# Fitting an antibody to a D-alanyl carrier protein

An exposed methionine juts from a helix of the D-alanyl carrier protein of Lachnospiraceae, our target, and both chains of the starting antibody Fv close around it. All structures and binding effects here are computed predictions, not experimental findings.

Target sequence: MKEDILEILAELCEDEVVKEEEDVELFESGLLDSMAYLELLMEIETRLGITISPSEVSKDDINTPAKFVEFVMNKA

Starting antibody: VH: EVQLVESGGGLVQPGGSLRLSCAASGFDINKEIIHWVRQAPGKGLEWVAYILDLPRFKDYADSVKGRFTISADTSKNTAYLQMNSLRAEDTAVYYCARLGPPGRRRKNEPKHYWGQGTLVTVSS VL: DIQMTQSPSSLSASVGDRVTITCRASQDISDALAWYQQKPGKAPKLLIYSASDLASGVPSRFSGSGSGTDFTLTISSLQPEDFATYYCQQRMQLPLTFGQGTKVEIK

Co-folded model of the target and the binder:
Amino acid sequence: MKEDILEILAELCEDEVVKEEEDVELFESGLLDSMAYLELLMEIETRLGITISPSEVSKDDINTPAKFVEFVMNKA
Amino acid sequence: EVQLVESGGGLVQPGGSLRLSCAASGFDINKEIIHWVRQAPGKGLEWVAYILDLPRFKDYADSVKGRFTISADTSKNTAYLQMNSLRAEDTAVYYCARLGPPGRRRKNEPKHYWGQGTLVTVSS
Amino acid sequence: DIQMTQSPSSLSASVGDRVTITCRASQDISDALAWYQQKPGKAPKLLIYSASDLASGVPSRFSGSGSGTDFTLTISSLQPEDFATYYCQQRMQLPLTFGQGTKVEIK
């Protein structure tokens, strides 16, 4: 589960740093923008069967790989 | 070839309703984020709404929230913008667009397509 | 919401002039900025994405620079076909927002 989430995140960011640096800030660093984030949520549902609405999540709660993984796993 | 074709614009009185269509070809709308962007005559561009049909996500600009409803029919590969309680300030050319992500590190060119636009005039 | 402020609102220049248009974001958007060209009666056309990357088929006289909050579009040698209105757009967060536009007129 965690490995799959990080793999999807790395694919959307096009950077393996998200697997290595669990506290890297995803939006401020330029790894994600709002469009890539919507695509990320689409891939999480498609590949893992977990539905996360963009409106149910604050950016501050998912703006690092560690926080994103934790949030997705709590929804599983 | 990718195309987006808007239709359904016209003249409507204040308080009236109108439904715009955005017919897509060359890609599946259920795999892409579709936006509506409008431009009042002689004015700049204003984002209106998006829809992502799978999963079914959508949101609206504050100026239209509660009055406009975006939807999609994947069997027709078409997105819709239902506009209710129209006001004079809603007068604009309405574009549907696929703005695409710019790539995951923002290095890849966005898959970027706009329709030709459809004019909505709200006037007594 | 992230507000985008363009300067100038309009300008007139001669063919061959160097033209510079600036765009300021109300908060840090990293490089999540696009520039569009729009001619009368037409949909916007993407010129620059990711602040500085030239879109396919766009002449090399167009360039973009900046990161964070301050961005610049430059036309190194203005051509007659560059009559248009230019918009910046941020895509760091929803709602997507555009600058108010810069109209370029050729004298």

Antibody residues are marked HC (heavy chain) or LC (light chain) and numbered sequentially along each chain; unmarked residues belong to the target. Each mutant is made from, and compared with, the parent sequence, the best design so far.

## Around Asp33 and Ser34

Problem: What follows from changing HC lysine 31 to arginine and LC arginine 91 to tyrosine? The lysine grazes Met42, while LC Arg91 forms a salt bridge with Asp33 and hydrogen-bonds to Ser34 through its backbone.

Solution: Predicted affinity increases, and both replacements are kept. LC Tyr91 rests against Asp33 with the Ser34 bonds intact, and HC Arg31 lies on Met42. Better packing may outweigh the lost salt bridge, though either replacement could be responsible.

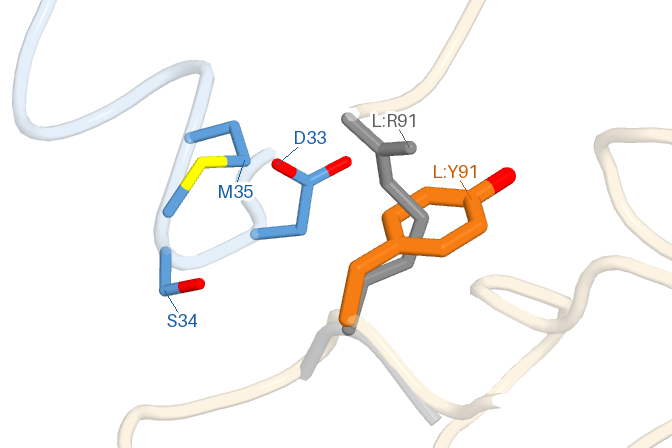
LC arginine 91 to tyrosine beside Asp33, Ser34 and Met35, with the old side chain gray, the new one orange and target residues blue. The close-ups each come from a single predicted structure, whose polar contacts are dashed; the text counts only contacts that most of the models share.

Problem: LC Ser30 brushes Ser29 and Gly30, and LC Met92 contacts Asp33 and shares a backbone hydrogen bond with Ser34. What about LC serine 30 to tyrosine with LC methionine 92 to arginine?

Solution: This mutant scores far below the parent sequence and cannot be placed reliably on the target. Two larger side chains may crowd this edge, but there are no contacts to check.

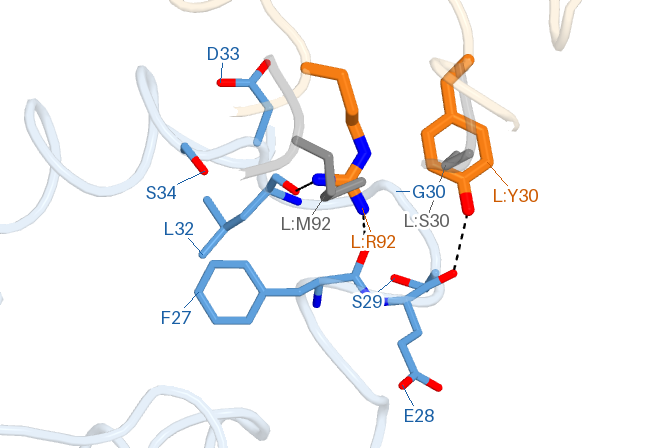
LC methionine 92 to arginine and LC serine 30 to tyrosine, with Phe27, Gly30 and Asp33.

Problem: How does HC isoleucine 33 to tyrosine fare with LC tyrosine 91 to isoleucine? HC Ile33 sits against Met35 and Leu38, and LC Tyr91 engages Asp33 and Ser34.

Solution: Predicted affinity is much lower, and no trustworthy pose emerges. Perhaps a ring cannot fit the space at HC 33, or a branched side chain suits LC 91 poorly.

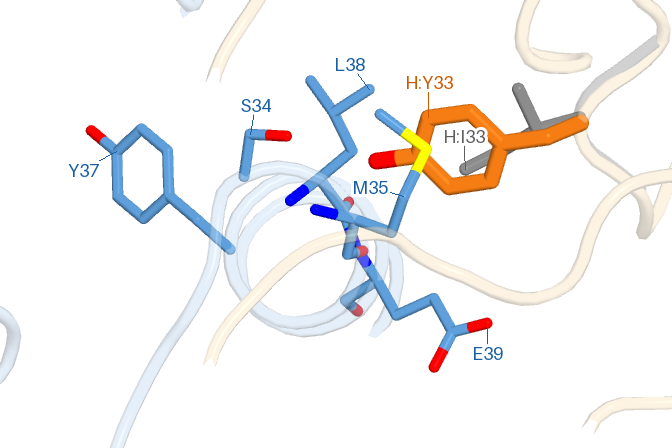
HC isoleucine 33 to tyrosine, laid onto the earlier pose, near Met35 and Leu38.

## The helix face and its flanks

Problem: Take HC leucine 52 to tyrosine, HC arginine 56 to histidine, HC phenylalanine 57 to tyrosine and HC arginine 106 to threonine. The leucine meets Met42, and the phenylalanine covers Leu41, Ile52, Ser53 and Pro54. HC Arg56 has no steady partner, while the HC Arg106 backbone bonds to Glu14. What happens?

Solution: The set is computed to be strongly unfavorable, and its placement is uncertain. Pushing hydroxyl groups into a largely hydrophobic patch is one possible cost.

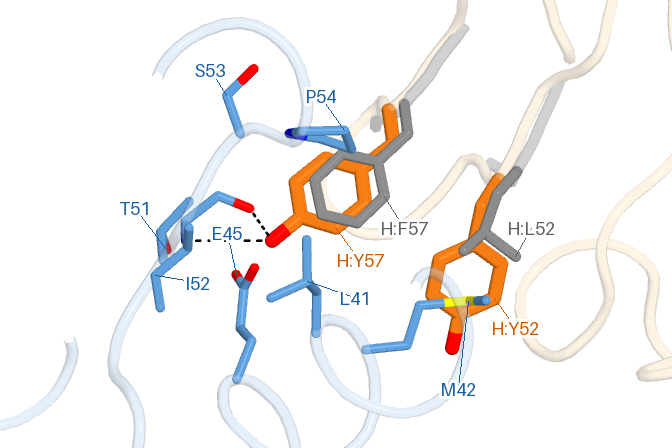
HC phenylalanine 57 to tyrosine and HC leucine 52 to tyrosine, with Leu41, Met42 and Pro54.

Problem: HC Pro102 makes no lasting contact, and LC Leu94 only skims Ser34 and Leu38. What comes of HC proline 102 to arginine and LC leucine 94 to methionine?

Solution: The mutant scores above the parent sequence and takes its place. HC Arg102 reaches Asp33 and Ala36, HC Leu52 gains Leu38, and LC Met94 touches only lightly. A long, positive side chain plausibly suits this acidic surface, although its effect is not isolated.

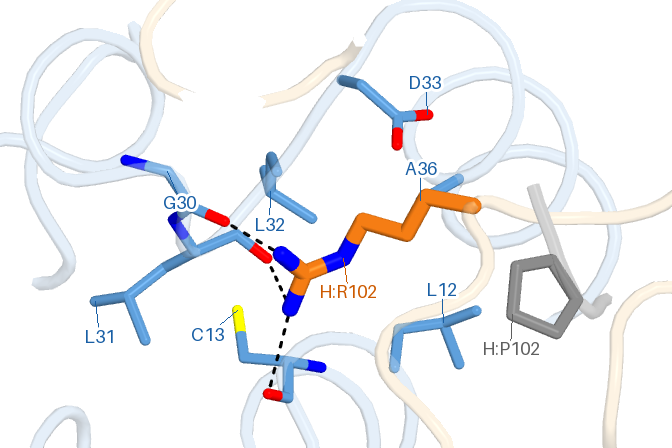
HC proline 102 to arginine near Asp33 and Ala36, with the old binder laid onto the new pose.

Problem: What about HC glycine 103 to leucine with LC methionine 92 to glutamine? The glycine has no steady contact; the methionine leans on Phe27 while its backbone bonds to Ser34 and Lys59.

Solution: Predicted affinity decreases. HC Leu103 just reaches Leu12 and Glu39. LC Gln92 bonds to the Phe27 backbone, touches Asp33 and retains Ser34, but the Phe27 packing and Lys59 bond disappear, and HC Leu52 leaves Leu38. These losses may outweigh the gains in this setting.

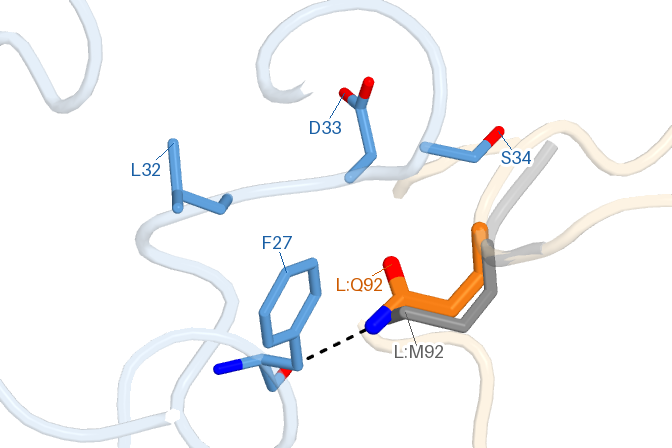
LC methionine 92 to glutamine beside Phe27, Asp33 and Ser34.

Problem: HC Ile33 spans Met35 and Leu38, and HC Arg104 hydrogen-bonds to the Gly30 backbone. How do HC isoleucine 33 to valine and HC arginine 104 to asparagine compare?

Solution: The pair is computed to be unfavorable. HC Asn104 bonds to Glu39 instead, and HC Val33 keeps only Leu38. Shortening the side chain beside Met35 may be the cost, even though LC Leu96 picks up that residue.

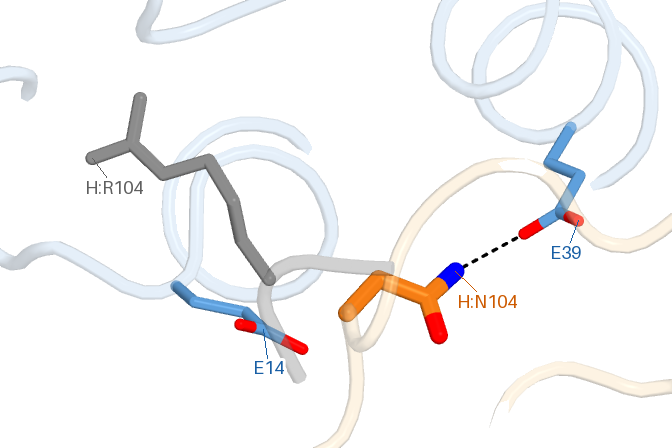
HC arginine 104 to asparagine near Glu14 and Glu39, with the old binder laid onto the new pose.

Problem: Consider HC leucine 99 to valine, HC proline 101 to phenylalanine and LC tyrosine 91 to threonine. Both original HC residues graze Met35, while the tyrosine covers Asp33 and Met35 and bonds to Ser34. Which way does the prediction move?

Solution: Predicted affinity decreases sharply. Yet all three new residues press against Met35, and LC Thr91 bonds to Asp33 as well as Ser34. The contacts do not explain the drop.

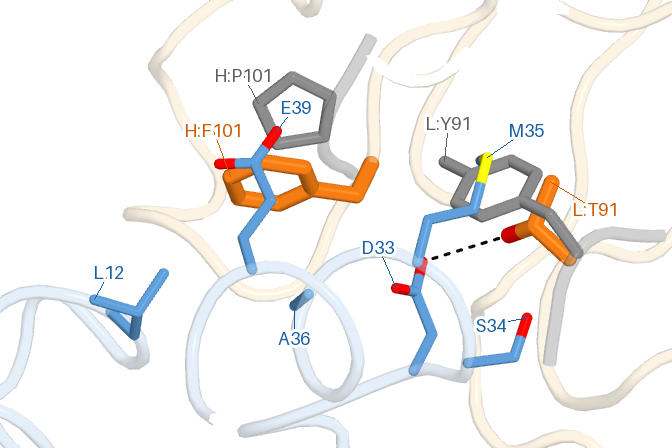
LC tyrosine 91 to threonine and HC proline 101 to phenylalanine around Asp33, Ser34 and Met35.

Problem: What of HC arginine 31 to lysine, HC phenylalanine 57 to asparagine, HC arginine 102 to tyrosine and LC methionine 92 to threonine? In order, the originals contact Met42 and Thr46; Leu41, Ile52 and Pro54; Asp33 and Ala36; and Phe27, Ser34 and Lys59.

Solution: The mutant scores far below the parent sequence. HC Tyr102 finds Asp33 and Met35, but HC Lys31 hardly reaches Met42, HC Asn57 keeps only Pro54, and LC Thr92 keeps only Lys59. Thinner packing across the site is the likely reason.

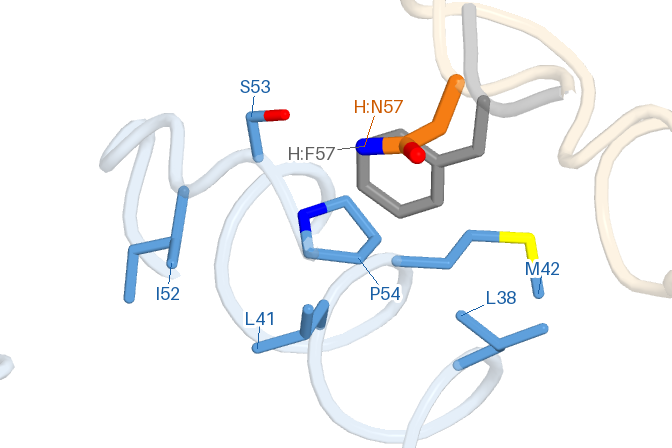
HC phenylalanine 57 to asparagine beside Leu41, Ile52 and Pro54.

## The rim at Phe27, Glu28 and Lys59

Problem: LC Met92 engages Phe27, Ser34 and Lys59, and LC Met94 brushes Ser34, Met35 and Leu38. What results from LC methionine 92 to glutamine with LC methionine 94 to leucine?

Solution: Predicted affinity is lower. LC Gln92 again trades Phe27 packing and the Lys59 bond for a bond to the Phe27 backbone. LC Leu94 and HC His35 meet Met35 as LC Tyr91 loses it. Either exchange could be costly.

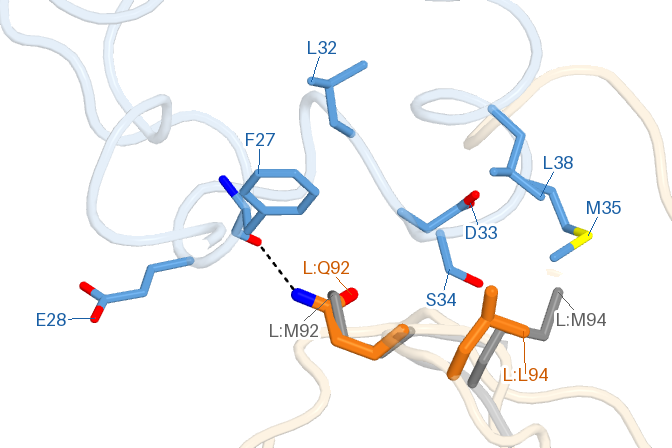
LC methionine 92 to glutamine and LC methionine 94 to leucine, with Phe27, Ser34 and Met35.

Problem: How do HC leucine 54 to glycine, LC serine 30 to glycine and LC glutamine 93 to aspartate fare? The originals touch lightly: the leucine at Met42, the serine from Phe27 to Gly30, and the glutamine at Ser34 and Lys59.

Solution: Predicted affinity is about the same, so the parent sequence stays. Salt bridges join LC Asp93 to Lys59 and HC Arg56 to Glu45, while HC Pro55 loses Met42 and Glu45 and HC Phe57 loses Ile52. Gains and losses may cancel.

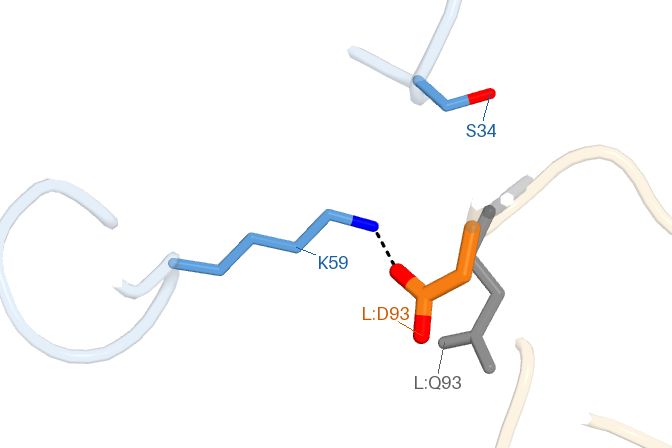
LC glutamine 93 to aspartate near Ser34 and Lys59.

Problem: Now LC glutamine 93 to aspartate comes with LC serine 30 to valine and HC proline 101 to serine. The LC originals make the same light contacts, and the proline grazes Met35. What is the result?

Solution: The combination is computed to be favorable and becomes the parent sequence. LC Asp93 again pairs with Lys59, LC Val30 settles on Glu28 and Gly30, and HC Ser101 skims Asp33 and Met35. The salt bridge may pay off when joined by compact packing nearby, with HC Leu54 left in place.

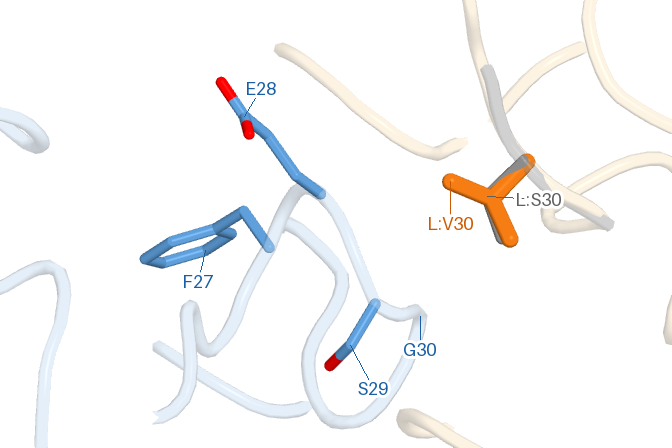
LC serine 30 to valine beside Phe27, Glu28, Ser29 and Gly30.

Problem: Take HC tyrosine 50 to leucine, HC arginine 106 to lysine, LC tyrosine 91 to aspartate and LC aspartate 93 to threonine. The originals engage, respectively, Leu38, Glu14, Asp33 through Met35, and Lys59. How does this mutant compare?

Solution: It scores below the parent sequence. HC Leu50 still meets Leu38, but the Glu14 bond and Lys59 salt bridge vanish, and LC Asp91 puts negative charge beside Asp33. Poorer charge matching probably contributes.

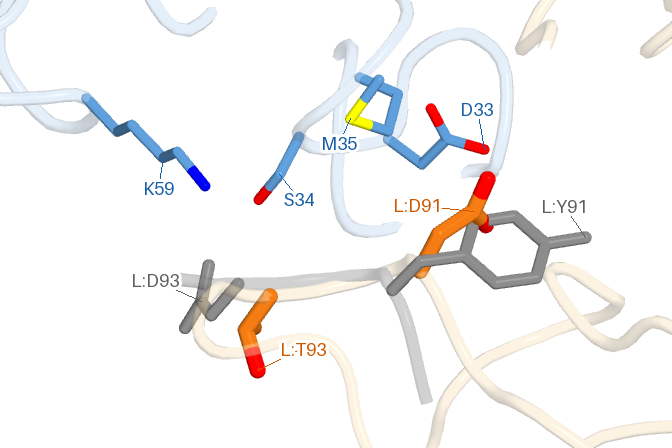
LC tyrosine 91 to aspartate and LC aspartate 93 to threonine, with Asp33 and Lys59.

## Around Met42 and the Glu14 loop

Problem: What follows from HC aspartate 53 to alanine, HC proline 55 to alanine, LC isoleucine 29 to valine and LC methionine 92 to glutamine? The aspartate and isoleucine lack steady contacts. The proline lies on Met42 and Glu45, and the methionine engages Phe27, Asp33, Ser34 and Lys59.

Solution: Predicted affinity is higher, and all four carry forward. HC Ala55 keeps Met42, and LC Gln92 bonds to the Phe27 and Ser34 backbones. HC Arg31 leaves Met42 and Thr46, but HC Ile33, HC Leu52 and HC Leu54 gain Met35, Leu38 and Met42, respectively. Since the same glutamine appears in two unfavorable mutants, the benefit may come from its companions reseating the loops.

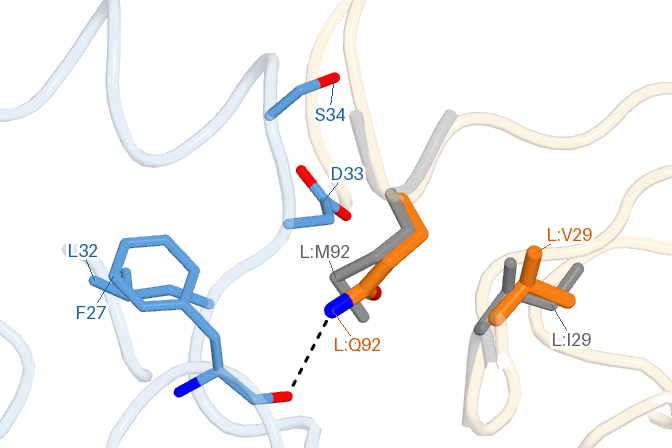
LC methionine 92 to glutamine and LC isoleucine 29 to valine, with Phe27, Asp33 and Ser34.

Problem: HC Leu54 rests on Met42 and Thr46, and HC Asn108 has no steady partner. What do HC leucine 54 to isoleucine and HC asparagine 108 to glycine do?

Solution: The mutant scores roughly level and is not kept. HC Ile54 covers the same residues, suggesting that either isomer fits, and HC Leu99 gains Met35 without evident benefit.

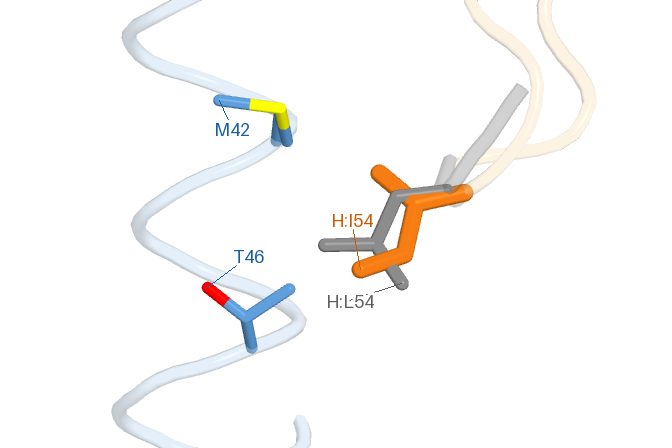
HC leucine 54 to isoleucine beside Met42 and Thr46.

Problem: And if HC asparagine 108 to glycine accompanies HC glycine 103 to leucine? Of the originals, only HC Gly103 touches the target, faintly, at Glu14.

Solution: Predicted affinity is essentially unchanged, and the parent sequence stands. HC Leu103 also just brushes Glu14, so these replacements probably engage too little surface to matter.

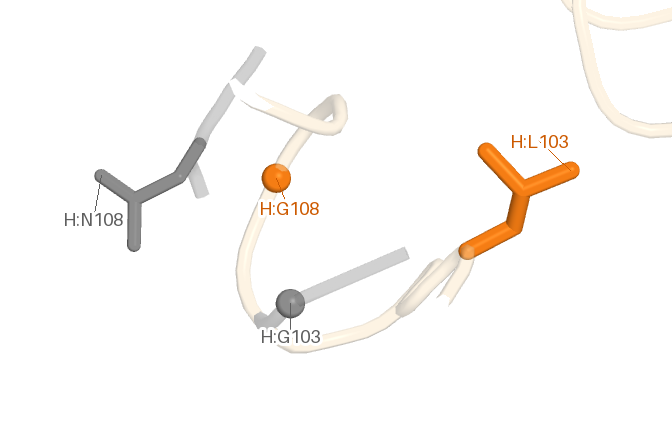
HC glycine 103 to leucine and HC asparagine 108 to glycine, with the old binder laid onto the new pose.

Problem: Consider HC isoleucine 33 to leucine, HC leucine 52 to phenylalanine, HC arginine 102 to lysine and LC aspartate 93 to glycine. The first two originals together cover Met35, Leu38 and Met42, the arginine grazes Asp33, and the aspartate pairs with Lys59. What happens?

Solution: The set is computed to be highly unfavorable. HC Leu33 and HC Phe52 keep their hydrophobic partners, and the ring adds Glu39. However, the Lys59 salt bridge goes, as does one between HC Arg31 and Glu43, and HC Leu54 loses Met42. Lost charge pairs and an altered fit may both count.

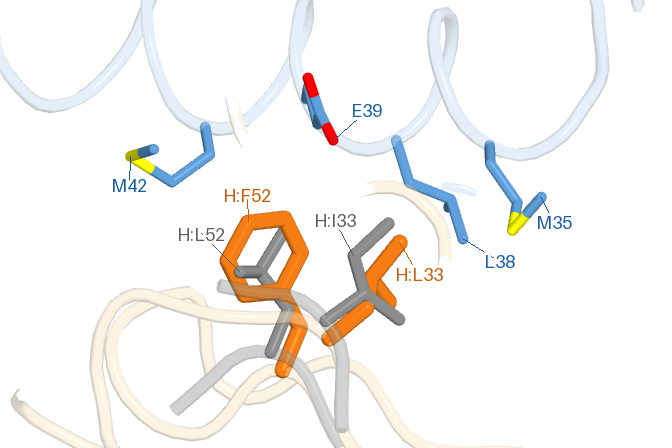
HC leucine 52 to phenylalanine and HC isoleucine 33 to leucine, with Met35, Leu38, Glu39 and Met42.

Problem: What about HC arginine 31 to isoleucine, HC leucine 52 to methionine, HC glycine 103 to arginine and LC valine 30 to histidine? HC Arg31 pairs with Glu43, the leucine covers Leu38 and Met42, the glycine brushes Glu14, and the valine rests on Glu28.

Solution: Predicted affinity is far lower. HC Arg103 forms a salt bridge with Asp33, and both it and LC His30 hydrogen-bond to the target backbone. Meanwhile the Glu43 bridge is lost, along with packing by HC Ile33 on Met35, HC Leu54 on Thr46 and HC Ala55 on Met42. The new polar contacts apparently cannot repay a looser fit on the helix.

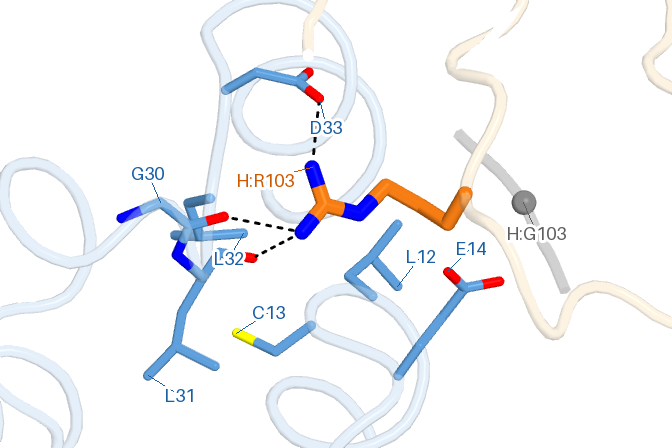
HC glycine 103 to arginine near Glu14, Gly30, Leu31 and Asp33.

## The whole interface

The best design is the mutant that introduces HC Ala53, HC Ala55, LC Val29 and LC Gln92. It inherits HC Arg31, HC Ser101, HC Arg102, LC Val30, LC Tyr91, LC Asp93 and LC Met94. Its predicted affinity is far higher than that of the starting antibody, and its interface is modelled with confidence.

Final sequence: VH: EVQLVESGGGLVQPGGSLRLSCAASGFDINREIIHWVRQAPGKGLEWVAYILALARFKDYADSVKGRFTISADTSKNTAYLQMNSLRAEDTAVYYCARLGSRGRRRKNEPKHYWGQGTLVTVSS VL: DIQMTQSPSSLSASVGDRVTITCRASQDVVDALAWYQQKPGKAPKLLIYSASDLASGVPSRFSGSGSGTDFTLTISSLQPEDFATYYCQQYQDMPLTFGQGTKVEIK

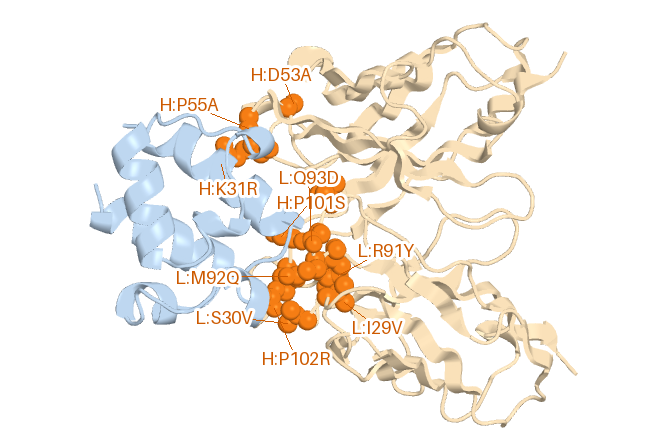
The final complex, with the target pale blue, the binder pale orange and side chains that differ from the start as orange spheres.

The predictions favor a close hydrophobic cover over Met35, Leu38, Leu41 and Met42: isoleucine at HC 33, leucine at HC 52, leucine or isoleucine at HC 54, and the rings of HC Tyr50 and HC Phe57. They also favor tyrosine at LC 91, lying across Asp33 and Met35, while the backbones of LC 91 and LC 92 hold Ser34. At the edges, the preferred combinations have a compact valine at LC 30, aspartate at LC 93 facing Lys59, and arginine at HC 31 facing Glu43. Glutamine at LC 92 seems to depend on its companions.

Because replacements come in groups, these preferences are inferences. The predictions tend to disfavor rings at HC 33 or HC 52, added polarity at HC 57, negative charge beside Asp33, and new hydrogen bonds gained at the expense of packing along the helix.